A nanobody against an exosome protein from Nitrosopumilus

How does a binder take hold of a surface that is both greasy and charged? The site in question is a stretch of beta strands and adjoining loops, where aromatic side chains lie among lysines, a glutamate and an asparagine. Covering an aromatic ring is usually favorable, but covering a charge costs energy unless something replaces the water around it. A binder has to manage both at once.

Our target is an exosome protein from an unclassified Nitrosopumilus, possibly a single domain of it, and our binder is a nanobody of 118 residues. All the structures and outcomes here are computed predictions, and none comes from an assay.

The target sequence is: MNVVLEIGTKNYLDDLLCIKKHLSHMETLVGCHASYTLSEPSSKFGWTFFKLEFKSNLQISISEKFSDTLLKYQLNDESQTFAKFMGDYFLSRGCNVKINPVN

The starting nanobody is: QVQLQESGGGLVQAGGSLRLSCAGSGRTAGIFVMAWFRQAPGKEREFVSSIELGSGDTVYRDSVKGRFTIARDNAANAVYLQMNSLKPEDTAVYYCAALDRDTFQEYWGQGTQVTVSS

A model of the two together, with the target as the first chain:
Amino acid sequence: MNVVLEIGTKNYLDDLLCIKKHLSHMETLVGCHASYTLSEPSSKFGWTFFKLEFKSNLQISISEKFSDTLLKYQLNDESQTFAKFMGDYFLSRGCNVKINPVN
Amino acid sequence: QVQLQESGGGLVQAGGSLRLSCAGSGRTAGIFVMAWFRQAPGKEREFVSSIELGSGDTVYRDSVKGRFTIARDNAANAVYLQMNSLKPEDTAVYYCAALDRDTFQEYWGQGTQVTVSS
Repeated sequence: MNVVLEIGTKNYLDDLLCIKKHLSHMETLVGCHASYTLSEPSSKFGWTFFKLEFKSNLQISISEKFSDTLLKYQLNDESQTFAKFMGDYFLSRGCNVKINPVN
Repeated sequence: QVQLQESGGGLVQAGGSLRLSCAGSGRTAGIFVMAWFRQAPGKEREFVSSIELGSGDTVYRDSVKGRFTIARDNAANAVYLQMNSLKPEDTAVYYCAALDRDTFQEYWGQGTQVTVSS
């Protein structure tokens, strides 16, 4: 089953470019290609939202590459753990987005 | 399925302060953004401020930044708008709104009148 994250941003164009750049870097790092999709945005109340879907090969490869880091989060739910990791990853790269798992 | 009730509106002199409250009830678990809008007579409803309930991150209309503060009380399913240094231009009906995370369904309150006299 593909992992889906909801991304929230106050600066859509800048943050979209940031996310694309760093997803491309992540795919290169873990040996994946064209293994994610981004939905059309929806804007309301001063916020813009879109969904990021990971194919299983990408999610698994990221989780294997960063397994030591993921263990440190000590969350009971693997989906929430992955979402928090990806949120921290994007933030560390300057993508100021909010990330939540889509159940 | 979500009901929003505003309170705290009224008449105040320019330079004064008011605090608006918005209480949410019903099926609020999916609500992730709450906001304030306002509408003056003869004008379109305009965005004032919003807050993302999980993080506390906020957005403000430029004309109210520094004067208005939105805050949340997640335990009470409520948000507040502290309005300081009020100007006659702030006179409007203020509406609370909420946004569902999954469906983007909007929920709106009935509005509360704010009148700022010179």

Residues are numbered sequentially along each chain, with no antibody numbering scheme. Each mutant is made from the best design so far, which we call the current lead, and is compared with it. We begin with the starting nanobody, which the prediction cannot place on the target with any confidence.

Leu99Asp, in the binder's CDR3, ranks worse. A branched hydrocarbon gives way to a short carboxylate, which is much harder to bury. Neither version has a reliable pose, though, so we cannot tie the result to any contact. Leucine stays.

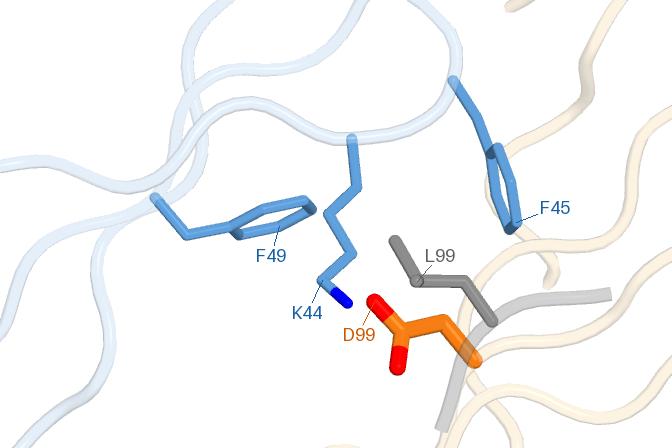
Leu99Asp near target Lys44, Phe45 and Phe49, with the old side chain in gray, the new one in orange and the target's residues in blue. Each close-up shows one of several predicted models, with close polar atoms joined by dashes; a bond that most other predictions lack is treated as absent in the text.

In CDR2, Asp57Asn also ranks worse. The change keeps nearly the same shape while removing a negative charge. That charge could be useful beside the target's lysines, but with the placement uncertain before and after, this is only a guess. We keep the aspartate.

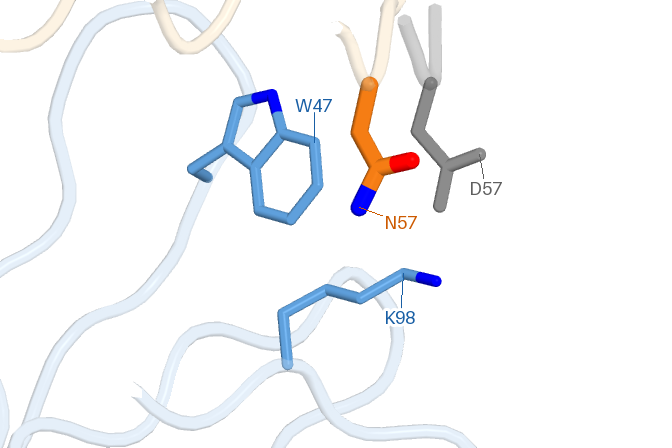
Asp57Asn with target Trp47 and Lys98.

Ser50Ala, another CDR2 change, ranks worse than the current lead. All that goes is a hydroxyl, and with it the side chain's ability to form hydrogen bonds. The mutant still has no settled position on the target, so we cannot say what partner, if any, it misses.

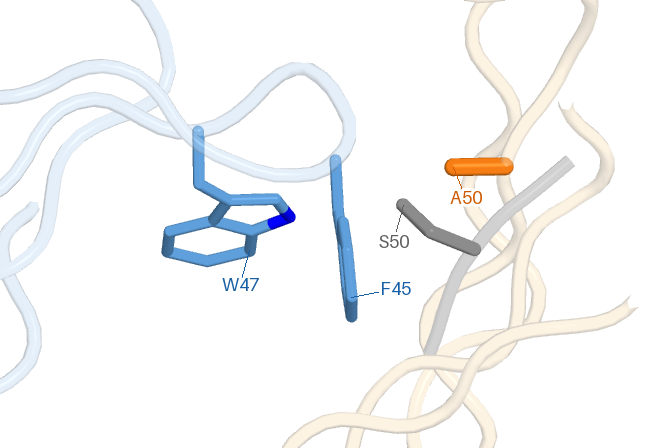
Ser50Ala beside target Phe45 and Trp47.

With Ser50Arg, the design again ranks worse. Here the same position receives a long, positively charged side chain, and again no trustworthy complex emerges to explain the result. Serine is retained over both a smaller replacement and a much larger one.

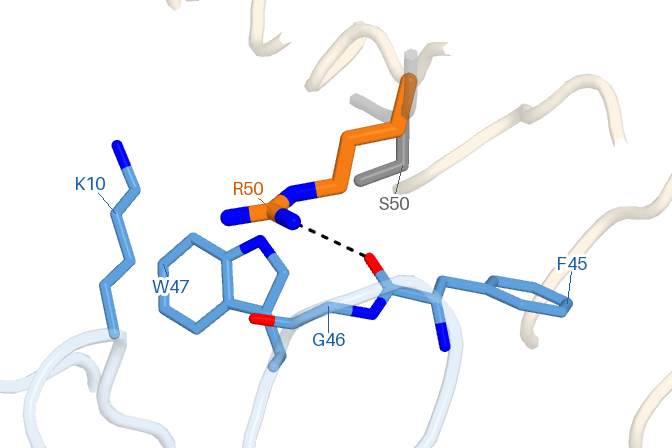
Ser50Arg with target Lys10, Phe45, Gly46 and Trp47.

Further along CDR2, Val59Ala ranks worse. Trimming valine to a methyl group removes hydrophobic surface and a branch that favors an extended backbone. Either might matter, but without a dependable pose we cannot tell. The starting nanobody remains the current lead.

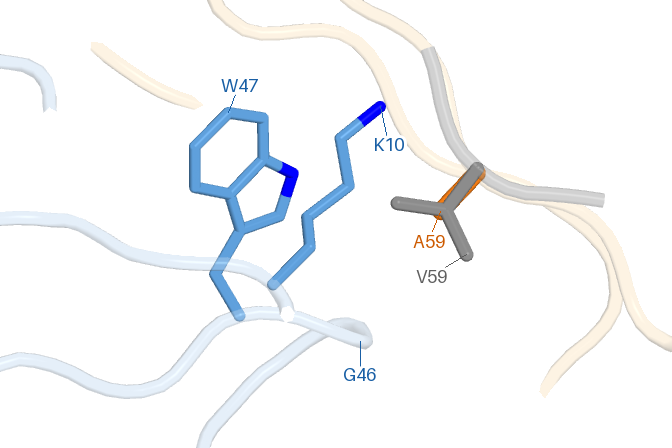
Val59Ala near target Lys10, Gly46 and Trp47.

Asp102Gly, in CDR3, ranks far better and becomes the current lead. The nanobody now has a confident predicted pose, yet Gly102 itself makes no lasting contact with the target. Its effect is therefore probably indirect. Glycine can adopt backbone angles that other residues find difficult, which may let the loop arrange its neighbors against the target. Removing the negative charge may also help, and this mutant cannot separate the two explanations. We carry Gly102 forward, and we now have an interface to reason from.

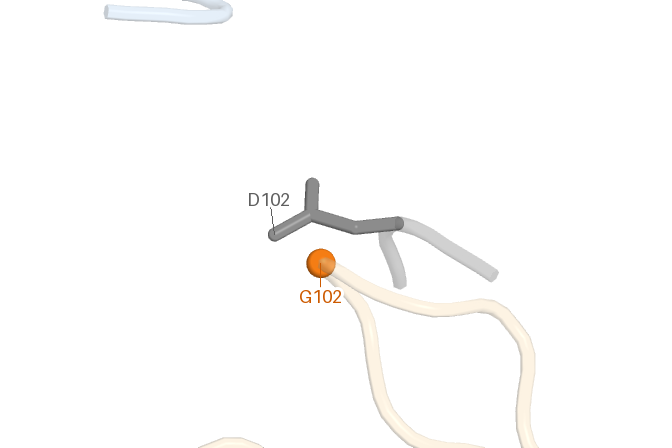
Asp102Gly, with no target residue near enough to be drawn.

Leu99Met ranks far worse. In the current lead, this CDR3 leucine rests against target Lys44 and Phe45, and with methionine the prediction no longer finds a convincing pose. Both side chains are hydrophobic and similar in volume, so greasiness alone seems insufficient. The likely difference is shape: leucine is compact and branched, whereas methionine is longer and more flexible. Leucine stays.

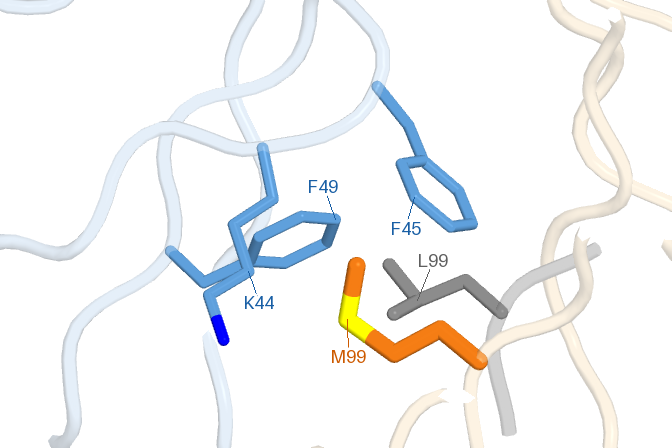
Leu99Met with target Lys44, Phe45 and Phe49.

At the end of CDR1, Ala35Met ranks far worse too. The alanine's methyl group lies against the ring of target Phe45, and the mutant has no reliable placement. A plausible reading is that alanine, by being small, leaves room for that ring, and that methionine fills the space the target needs. We keep Ala35.

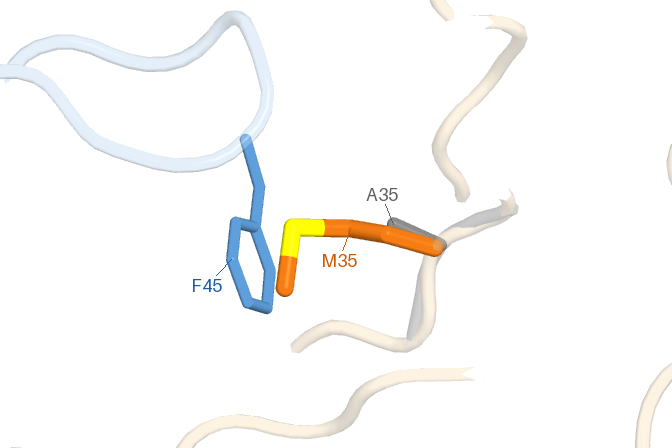
Ala35Met beside target Phe45, with the mutant laid onto the earlier design's pose.

Arg101Asp reverses a charge in CDR3 and ranks about the same. The arginine forms a salt bridge with target Glu6. The aspartate instead lies against target Lys98, forms a salt bridge with it, and makes a backbone hydrogen bond to target Asn100.

The rest of the interface shifts as well. Binder Phe32 moves from target Phe49 to Trp47 and Lys98, and binder Glu52 gains a salt bridge with target Lys10. Meanwhile binder Ser50 loses its packing against target Phe45 and its hydrogen bond to target Trp47. The gains and losses appear to cancel, and the current lead keeps its arginine.

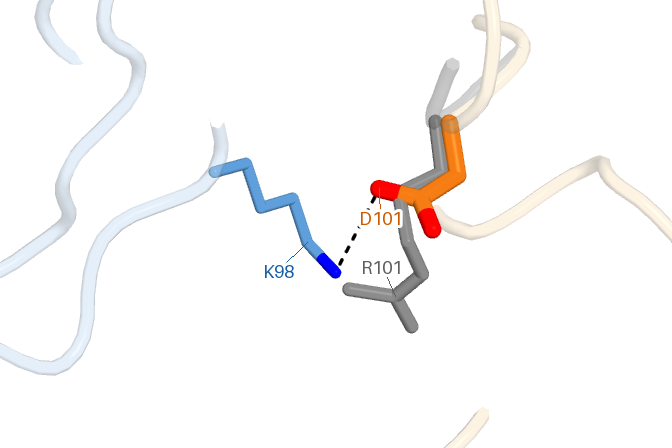
Arg101Asp with target Lys98, the old binder laid onto the new pose.

Back in CDR2, Ser50Thr ranks far worse. We can now see what the serine does: it sits against target Phe45 and hydrogen bonds both to that residue's backbone and to target Trp47. Threonine keeps the hydroxyl and adds only a methyl group, yet the pose becomes uncertain. Taken with the alanine and arginine mutants, this suggests a position that needs a hydroxyl and has no room to spare. Serine stays.

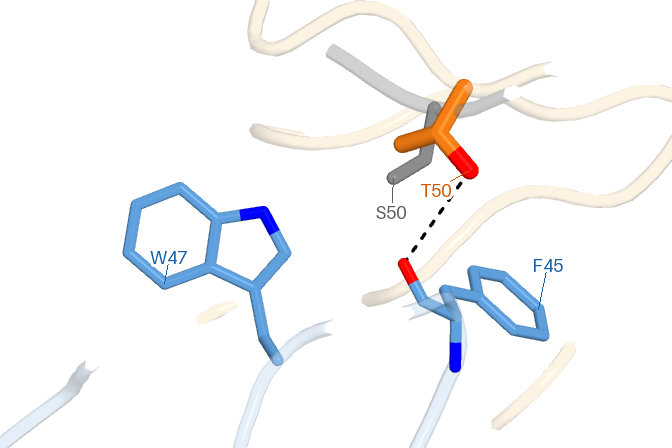
Ser50Thr next to target Phe45 and Trp47.

Val59Leu ranks worse. Leucine touches the same target residues as valine, namely Lys10, Gly46 and Trp47. Elsewhere, binder Leu99 gains contact with target Phe49 and binder Glu106 with target Lys44, but the backbone hydrogen bond from binder Thr58 to target Lys10 disappears. The longer side chain may push this part of CDR2 slightly out of place. Since alanine also ranks worse, valine looks like the appropriate size, and we keep it.

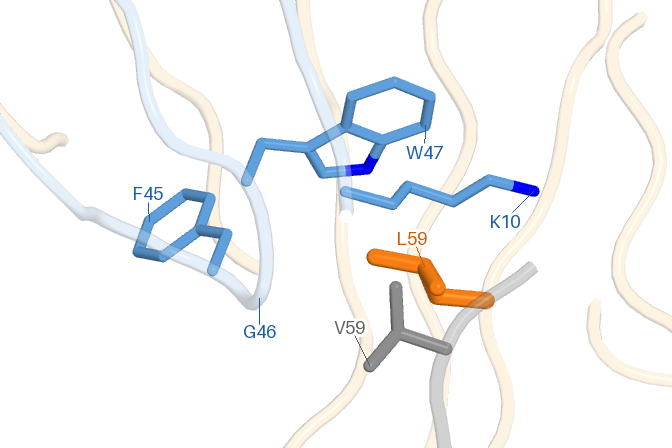
Val59Leu among target Lys10, Phe45, Gly46 and Trp47.

Glu52Tyr, also in CDR2, ranks better and gives us a new current lead. The glutamate lies against target Trp47, an awkward setting for a carboxylate. Tyrosine keeps that contact, extends onto target Lys98 and hydrogen bonds to target Asn100, while binder Ser55 also comes to rest on Lys98. Tyrosine probably suits this mixed patch because its ring can cover tryptophan and the hydrocarbon part of lysine while its hydroxyl reaches a polar partner. From here on, every mutant carries both Tyr52 and Gly102.

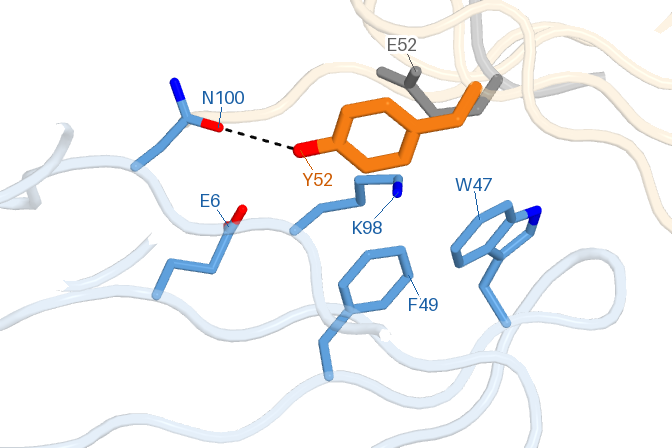
Glu52Tyr with target Glu6, Trp47, Phe49, Lys98 and Asn100.

Ser50Phe ranks far worse. The new ring finds target Trp47 and Phe49, but the serine's hydrogen bonds and its contact with target Phe45 are gone. Binder Val33 and Tyr52 now also touch target Phe49, and Tyr52 hydrogen bonds to the backbone of target Gly8 while leaving Trp47. The binder's framework Phe47 loses hold of target Phe45 and Gly46. The bulky ring seems to force a different arrangement, whose new contacts do not make up for the loosened grip on the Phe45 loop. Serine stays.

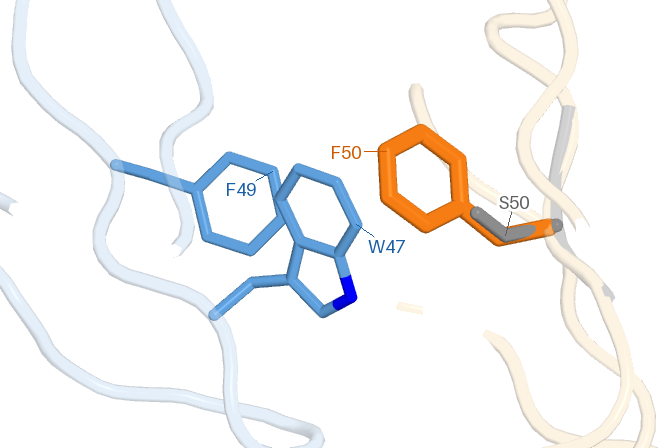
Ser50Phe with target Trp47 and Phe49, the old binder laid onto the new pose.

Arg101Asp, now made alongside Tyr52, ranks far worse. In the current lead, the arginine forms its salt bridge with target Glu6 and also touches and hydrogen bonds to target Asn100. The aspartate only grazes Glu6, a like charge, and a new contact between binder Phe104 and Glu6 does not compensate.

Why does the same change behave so differently? Earlier, the aspartate found partners in target Lys98 and Asn100. Tyr52 now engages both, which may close off that alternative. A change that is neutral in one sequence can be costly in a close relative, and we keep Arg101.

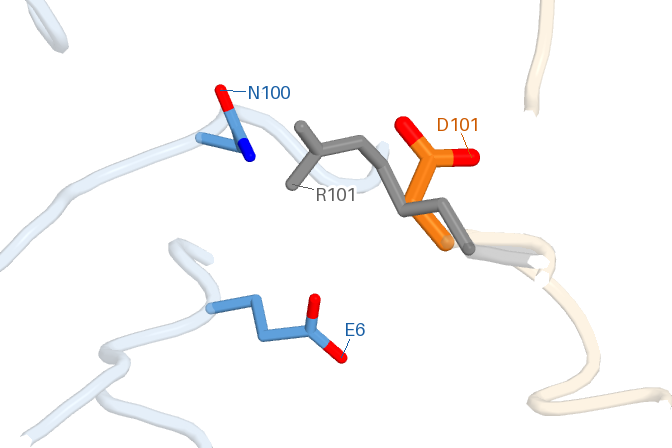
Arg101Asp near target Glu6 and Asn100.

With Leu99Arg, the design ranks far worse. Locally, the arginine keeps leucine's contacts with target Lys44 and Phe45, adds Phe49, and forms a salt bridge with Glu6. But binder Arg101 loses its own salt bridge to that glutamate, binder Tyr52 loses its hydrogen bond to target Asn100, and binder Ser55 leaves target Lys98. The new arginine apparently takes over a partner already in use and unsettles the surrounding contacts. Leucine stays, having outranked aspartate, methionine and arginine.

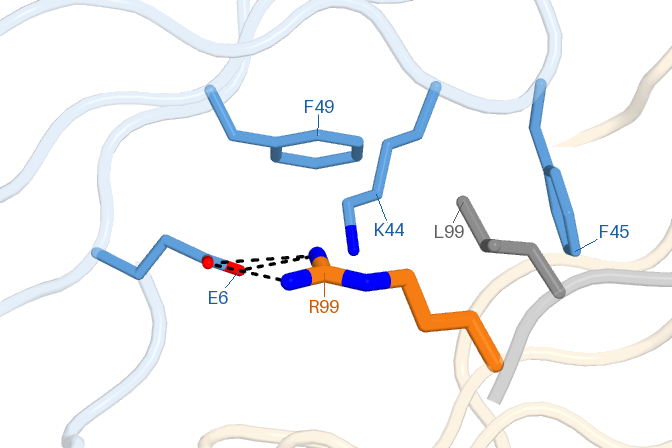
Leu99Arg with target Glu6, Lys44, Phe45 and Phe49.

Ser55Gly, in CDR2, ranks about the same. The serine lies against target Lys98, whereas glycine has no persistent contact with the target. That contact evidently contributes little to the prediction, perhaps because binder Tyr52 and Asp57 also engage the lysine. The current lead is unchanged.

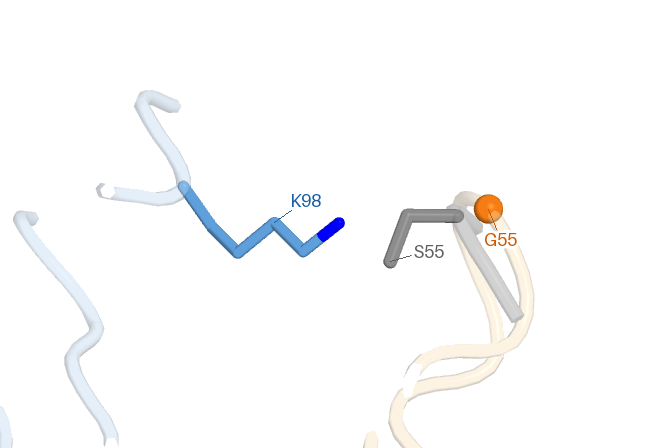
Ser55Gly beside target Lys98.

The best design overall is Glu52Tyr/Asp102Gly. It ranks far better than the starting nanobody, although its predicted interface is only moderately confident, and whether it really binds is unknown.

Its sequence is: QVQLQESGGGLVQAGGSLRLSCAGSGRTAGIFVMAWFRQAPGKEREFVSSIYLGSGDTVYRDSVKGRFTIARDNAANAVYLQMNSLKPEDTAVYYCAALDRGTFQEYWGQGTQVTVSS

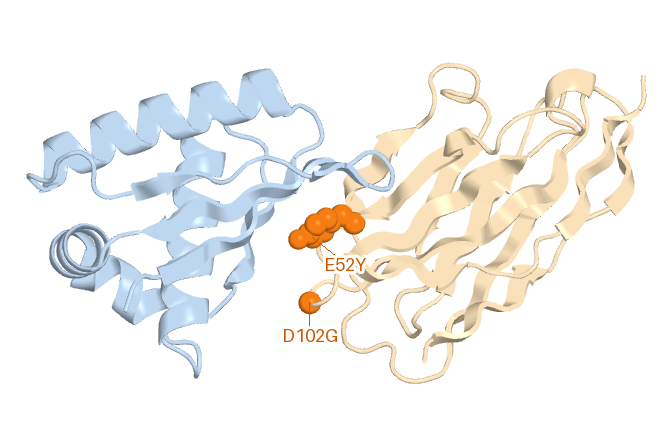
The whole final complex, with the target in pale blue, the binder in pale orange and the side chains that differ from the start as orange spheres.

So what does this target want from a binder? The predictions favor, above all, a close-fitting pocket for target Phe45. The binder builds it from Val33, Ala35, Ala97 and Leu99, the framework aromatics Phe37, Phe47 and Trp108, and contributions from Ser50 and Glu106. Among the positions tested, it favors a small alanine at 35, a branched leucine at 99, and a serine at 50 that can hydrogen bond to the target's Phe45 backbone and Trp47.

Around that pocket, the predictions favor valine at binder position 59, against target Lys10, Gly46 and Trp47, and tyrosine at 52, spanning target Trp47, Lys98 and Asn100. Binder Phe32 and Phe104 cover target Phe49. The charges are met by opposite ones: binder Arg101 with target Glu6, binder Asp57 with target Lys98, and binder Glu106 with target Lys44. Glycine is favored over aspartate at binder position 102, probably for an indirect reason, while position 55 accepts serine or glycine.

The predictions argue against added bulk at binder positions 35, 50 and 59, against a charge or a more flexible chain at 99, and against an acid at 101 once Tyr52 is present. They favor a new contact when it leaves the Phe45 pocket and the surrounding hydrogen bonds and salt bridges intact.